# Designing a minibinder against glutamate 5-kinase

The target is glutamate 5-kinase from Hyphomicrobiales.

Target sequence: MSSFLMQQDSTSAIASAVQLLSARRLIVKIGSALIADADTGEIRGPWLETLIEDVVRFVARGQQVIIVTSGAVAVGSRRFVQLDRRPETGEKQAAAAIGQVQLMHAYEQSLKRRGFGVGQLLLTGEDIDNQHRCLNARSTLQQLLKVGAVPIVNENDATATVEICFGDNDRLAARVAHMVDADVLILLSNVDGLFTEDPHDNPFARLVTEVRCINPEIEAMAGHSAARHSSGGMVTKLMAARIAMDAGCEMVIANGNKSYPLAAIENGGPSTWFIPFKDKASRDACANSLSQN

Starting binder sequence: MYWEFTFRISPEDYERLKRGLELMRGLIEYVEYDPRRGELTVISREEDHKEFARLLTRYAGQRGIEISFLELRRRASPRR

Predicted complex (target, then binder):
Amino acid sequence: MSSFLMQQDSTSAIASAVQLLSARRLIVKIGSALIADADTGEIRGPWLETLIEDVVRFVARGQQVIIVTSGAVAVGSRRFVQLDRRPETGEKQAAAAIGQVQLMHAYEQSLKRRGFGVGQLLLTGEDIDNQHRCLNARSTLQQLLKVGAVPIVNENDATATVEICFGDNDRLAARVAHMVDADVLILLSNVDGLFTEDPHDNPFARLVTEVRCINPEIEAMAGHSAARHSSGGMVTKLMAARIAMDAGCEMVIANGNKSYPLAAIENGGPSTWFIPFKDKASRDACANSLSQN
Amino acid sequence: MYWEFTFRISPEDYERLKRGLELMRGLIEYVEYDPRRGELTVISREEDHKEFARLLTRYAGQRGIEISFLELRRRASPRR
């Protein structure tokens, strides 16, 4: 990435634009609610097209992009619409297997229309924790990026034995960012970012625009995850932020509901940036302070 | 390695920004303003460029200084 033209008419957008533009390698995580309707399981095709236009624009300017997607269970659950109870683990695994094919088809068709190839990786926590398998996954991702493809990563829900109650793929995306030494991790969510207080309950709640250290005050802001948020909400996003920041990777939480969600971040849309200290000693000092009062 | 920023800024707003640029001098290797074109050029070290962009954004935003980002270019040399 040597040079390119970028015109921003807003002073407030300069930092976001520079942070995205100067990144060599980015991870873009897509929350389940962004890609698929939770009730019908239909893929949001028109929105996906705008996301892929953003991704292609980044790749065309010389950046490497890995997508971490969600939504396989939601998409595949359409085959089980007659269930009037919570699906069992085996039913969720089968739904994920069905839905993952449909998700990859949608990504591939959109990217193919724009002249780009894709490659799929399905990972479990054990694949990342095992040194040999982690190195193989890293090598596969690096080869896909080298040939100019866009890797699409998801959890291998079909073979996972864990019941999914918390955290979408936020932690997976952060683990991938660490694995490939990504510069920026983008969590596209249905919220604008971290707020000082719950904005539904407090009219003075404010969006936190920058976090340099995840201390107890920051944890308290996120710690109000409700039981009704089955994915764990902001708590899993803070877990992802710790992983990314420890690796020296910047992370941003931004609302991805609108069309062209990466352009929205570049244009200074509402977001929370997690900016690690550039030196390891300062990052370690920050991480150690999290266990103290 | 270095990053070269090009901004559009009026002479009036540039005068308001100059003090901020002095406060940021530890992040800046080179600065030049062309009042005829309204163009501000800043070159920073690679390790400083994101912090420069963040401080510039905050300083200008807090003071209502209007500045537009035109281009970012990677460079091997700290001079034009």

All structures and binding outcomes here come from computed models of the complex, not from measurements.

## Helix 2 and strand 4

Trial 1 makes the change p.His49Ile in the binder's second helix, and predicted binding is much weaker. His49 rests against target Ser22 and hydrogen-bonds to it. Isoleucine touches target Val18 and Ser22, but its hydrocarbon side chain cannot form that bond, a plausible cause of the loss. Binder Trp3 also loses contact with target Ser22. The starting design remains the parent sequence, on which the next change is made.

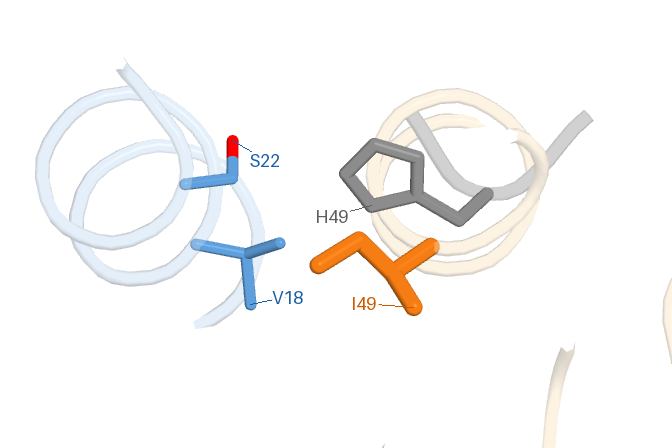
The p.His49Ile change beside target Val18 and Ser22, with the old side chain gray, the new one orange and target residues blue. Here and below, any dashes link polar atoms that lie close in one sampled model; the discussion ignores those that don't recur across predictions.

In trial 2, p.Phe69Leu in strand 4 strengthens the modelled interaction. Phe69 pairs its backbone with target Gln8 and lies against Gln8, Ala17, Val18 and Leu21, whereas leucine touches only target Met6. Elsewhere, binder Lys50 settles against target Glu250, binder Glu71 hydrogen-bonds to target Ser3, and binder Leu72 shifts from target Leu21 to Val18. The smaller side chain may let the binder sit better, although its own contacts do not explain the gain. Leu69 is carried forward.

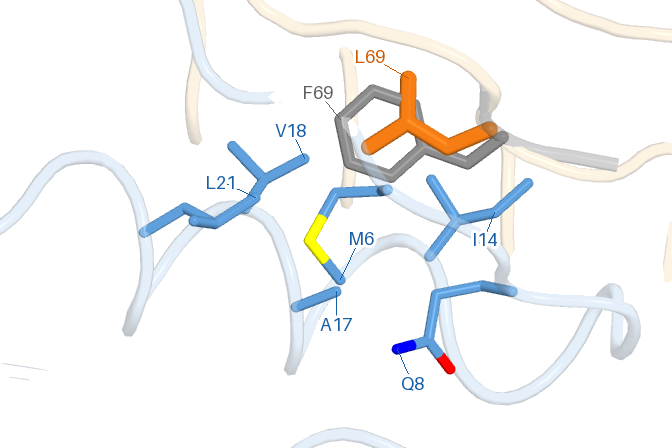
The p.Phe69Leu change with target Met6, Gln8, Ala17, Val18 and Leu21.

Trial 3 combines p.Asp48Ser, p.Arg58Ser and p.Glu71Asp, which together are expected to reduce affinity. In helix 2, Asp48 and Arg58 form salt bridges with target Lys278 and Glu210, respectively, while Glu71 in strand 4 contacts target Ser3 and Leu5. None of the replacements keeps a steady contact. Losing two charge pairs is a likely cost, but the three effects cannot be separated, and the parent sequence stays.

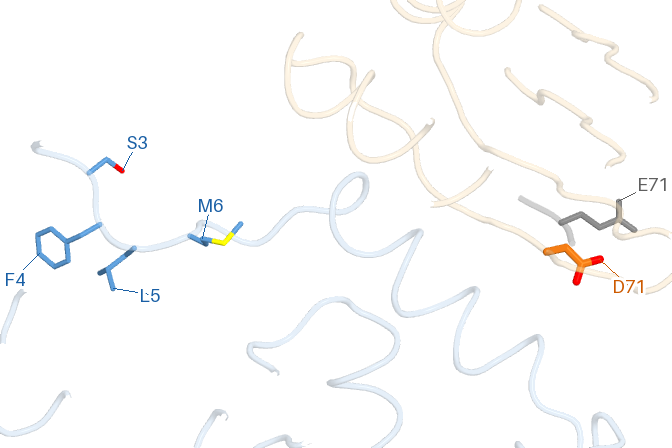
The p.Glu71Asp change alongside target Ser3, Phe4, Leu5 and Met6.

With p.Ile67Lys, p.Leu70Ala and p.Leu72Lys, the design in trial 4 is far less likely to bind, by the model. In the parent sequence, Ile67 lies against target Thr11 and Ile14, and Leu72 against target Val18. The backbones of binder Leu70 and Leu72 also pair with target Met6 and Phe4. The variant cannot be placed reliably, so its contacts are unknown. Charged lysines probably suit this largely nonpolar surface poorly, and all three changes are dropped.

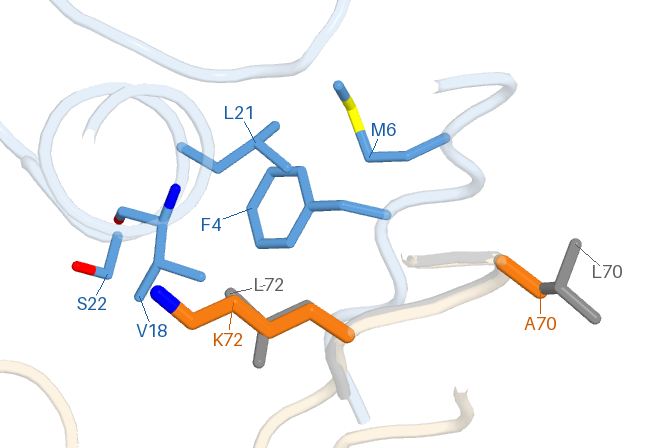
The p.Leu72Lys and p.Leu70Ala changes overlaid on the parent's pose, near target Phe4, Met6, Val18 and Leu21.

## Strand 1 and position 71

Trial 5 introduces p.Trp3Arg, p.Phe5Met and p.Ala76Ser, and the set is computed to be favorable. In strand 1, Arg3 keeps the contact that tryptophan makes with target Ser22 and adds a hydrogen bond to its backbone. Met5 gives up phenylalanine's contact with target Val18, and loop position 76 has no steady contact before or after.

Binder Lys50, Leu56 and Leu72 gain contacts with target Gln19, Ile14 and Leu21, respectively, while strand 4 loses hydrogen bonds to target Ser3 and Met6. The arginine's bond and the added packing may outweigh the losses, though no single change can be credited. All three enter the parent sequence.

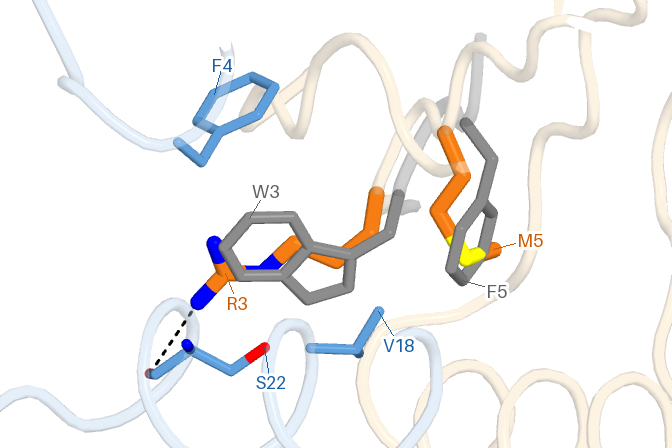
The p.Trp3Arg and p.Phe5Met changes with target Phe4, Val18 and Ser22.

Trial 6 tests p.Glu71Asp alone, and predicted binding is about the same. Glu71 now only grazes target Phe4 and Leu5, so little seems to be lost when the shorter aspartate makes no lasting contact. This hints that the helix changes matter more in trial 3, although the parent sequence differs there. Glu71 stays.

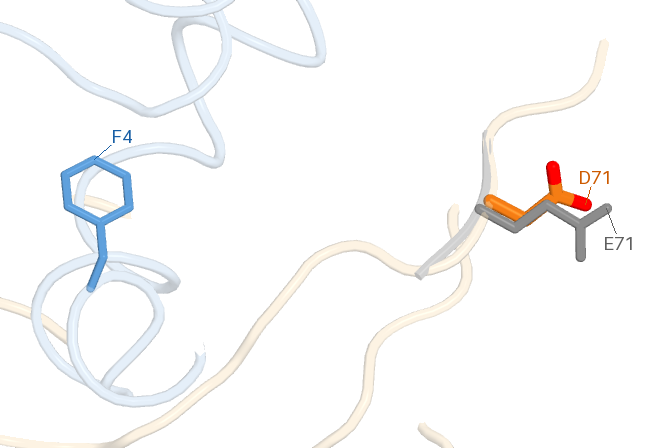
The p.Glu71Asp change next to target Phe4.

## Helix 2 and the binder's strands

In trial 7, p.His49Phe, p.Ala53Asp and p.Arg54Tyr make the modelled interaction much weaker. In the parent sequence, His49 hydrogen-bonds to target Ser22, Ala53 sits against target Val18, and Arg54 pairs with target Glu250 while leaning on Ile275. No trustworthy arrangement emerges for the variant. Possible causes are the removal of two polar interactions and the placing of a carboxylate against valine, where shedding its water would be costly. None of the changes is kept.

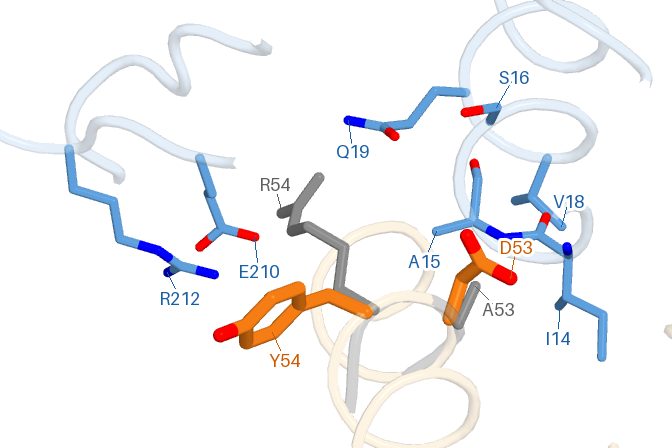
The p.Arg54Tyr and p.Ala53Asp changes overlaid on the parent's pose, near target Ala15, Val18, Gln19 and Arg212.

Trial 8 pairs p.Met5Leu with p.Ser44Ala and leaves expected affinity essentially unchanged. Leu5 brushes target Val18, which methionine does not steadily reach, and position 44 in strand 3 makes no steady contact in either form. Such a light touch apparently adds little, and the parent sequence is retained.

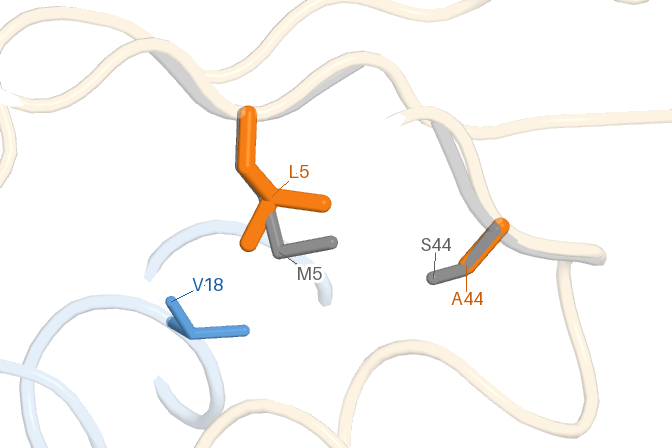
The p.Met5Leu and p.Ser44Ala changes, shown with target Val18.

Trial 9 makes p.Asp48Glu and p.Arg54Ile, a pair computed to be strongly unfavorable. The salt bridge from Asp48 to target Lys278 dwindles to a marginal contact with glutamate. Ile54 still lies against target Ile275 but cannot pair with Glu250. Removing the arginine also removes a positive charge close to target Arg212, yet any relief seems too small to offset the lost salt bridges. Both changes are discarded, and their separate costs remain unknown.

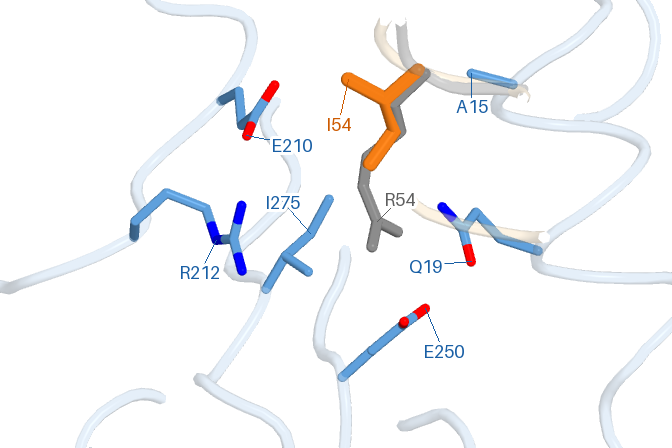
The p.Arg54Ile change among target Gln19, Glu210, Arg212, Glu250 and Ile275.

For p.Arg3Asn with p.Glu71Met in trial 10, predicted binding is weaker. The shorter asparagine loses both the packing and the hydrogen bond at target Ser22, and binder Thr57 no longer rests on target Ala15. Met71 skims target Phe4, Leu5 and Met6, much as glutamate skims the first two. Position 3 is therefore the likelier source of the loss, though it is not tested alone. The parent sequence stands.

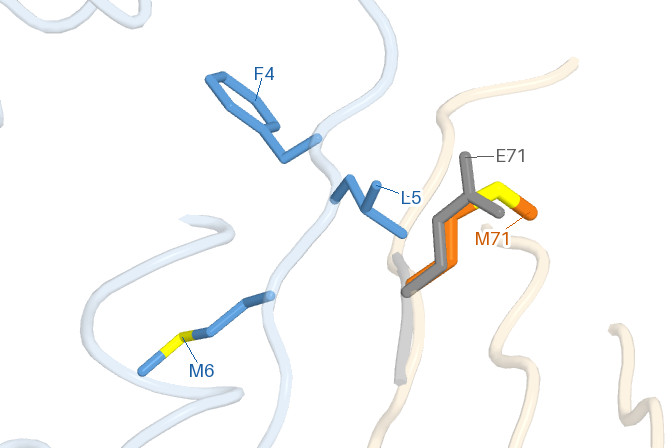
The p.Glu71Met change beside target Phe4, Leu5 and Met6.

## Along strand 4

Trial 11, p.Leu72Tyr, is computed to be roughly neutral. Tyrosine keeps leucine's contact with target Leu21 and extends to Ser22, and binder Arg74 gains a hydrogen bond to the backbone of target Leu21. However, binder Arg3 and His49 both lose their hydrogen bonds to target Ser22. The gains and losses appear to cancel, and Leu72 remains.

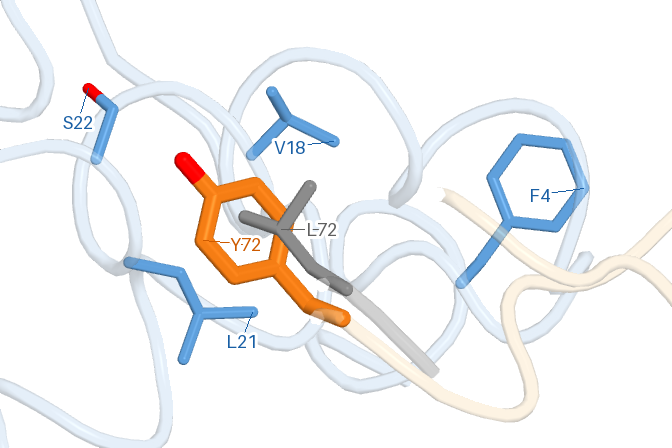
The p.Leu72Tyr change with target Phe4, Val18, Leu21 and Ser22.

In trial 12, p.Leu56Phe and p.Ser68Asn are expected to reduce affinity sharply. In the parent sequence, Leu56 of helix 2 meets target Ile14, and Ser68 of strand 4 meets target Asp9. The model finds no dependable placement for the variant, so contacts cannot explain the result. Both replacements are larger, making crowding one possibility. Neither is adopted.

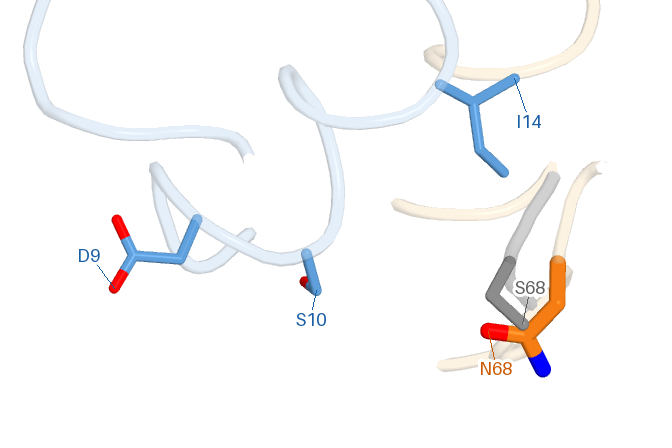
The p.Ser68Asn change near target Asp9, Ser10 and Ile14.

After p.Glu71Ser in trial 13, the design is about as likely to bind as before, by the model. Serine gives up glutamate's faint contacts with target Phe4 and Leu5. As with aspartate in trial 6, this suggests that the side chain contributes little here. The parent sequence keeps Glu71.

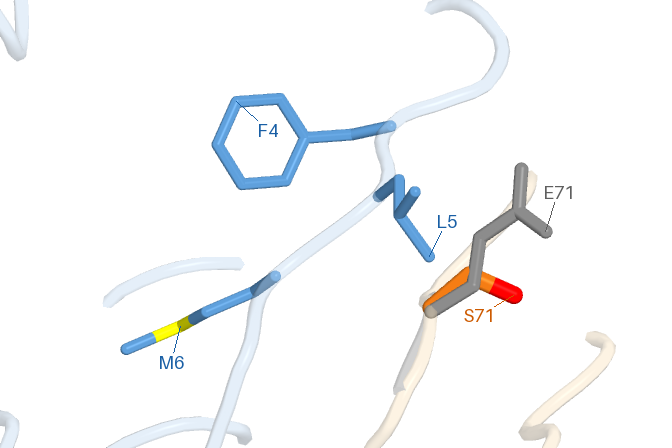
The p.Glu71Ser change alongside target Phe4, Leu5 and Met6.

## Helix 1 and a loop

Trial 14 combines p.Leu23Glu in helix 1 with p.Arg37Thr in a loop, and the modelled interaction gets stronger. Neither position steadily touches the target before or after, so direct contacts do not explain the gain. Binder Arg54 acquires a hydrogen bond to target Gln19, perhaps through a small adjustment of the fold or its placement. Both changes are carried forward.

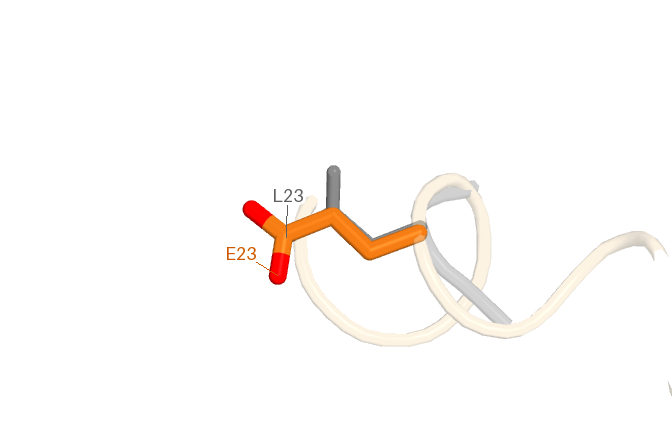
The p.Leu23Glu change, with no target residue near enough to be drawn.

## The whole interface

The best design is that of trial 14, and its predicted binding is far stronger than that of the starting design. It carries p.Trp3Arg, p.Phe5Met, p.Leu23Glu, p.Arg37Thr, p.Phe69Leu and p.Ala76Ser, and its interface is modelled with confidence.

Final binder sequence: MYREMTFRISPEDYERLKRGLEEMRGLIEYVEYDPRTGELTVISREEDHKEFARLLTRYAGQRGIEISLLELRRRSSPRR

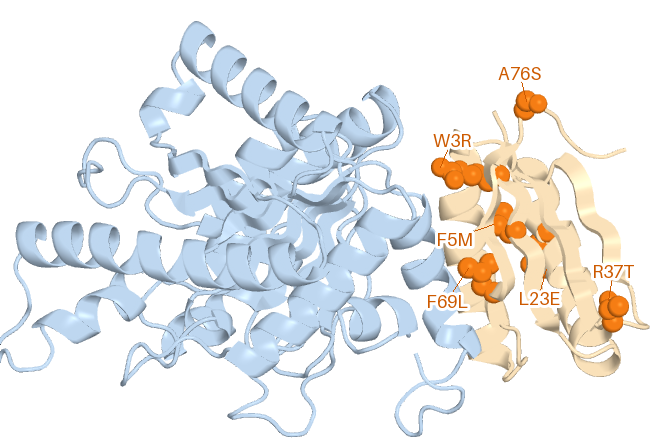
The final complex, with the target pale blue, the binder pale orange and side chains that differ from the start as orange spheres.

The predictions favor a nonpolar face against the target helix that runs from Ser10 to Ser22. Binder Phe7, Leu56 and Ile67 cover target Ile14, binder Ala53 and Leu69 meet target Val18, and binder Leu72 lies on target Leu21 and Ser22. At position 69, leucine is preferred to phenylalanine. Hydrogen bonds frame this face: binder Arg3 and His49 reach target Ser22, binder Thr57 bonds to the backbone of target Ala15, and the backbones of binder Ile65 and Ile67 hold target Thr11.

Beside that helix, the predictions favor complementary charges, with binder Lys50 and Arg54 facing target Glu250, binder Glu51 facing target Arg212, and binder Arg58 facing target Glu210. Binder position 71 tolerates aspartate or serine, and position 72 accepts tyrosine.

The models argue against isoleucine at binder position 49. On the less direct evidence of combined changes, they also argue against shortening Arg3, giving up the salt bridges of helix 2, placing charges at positions 53, 67 and 72, and enlarging positions 56 and 68 together.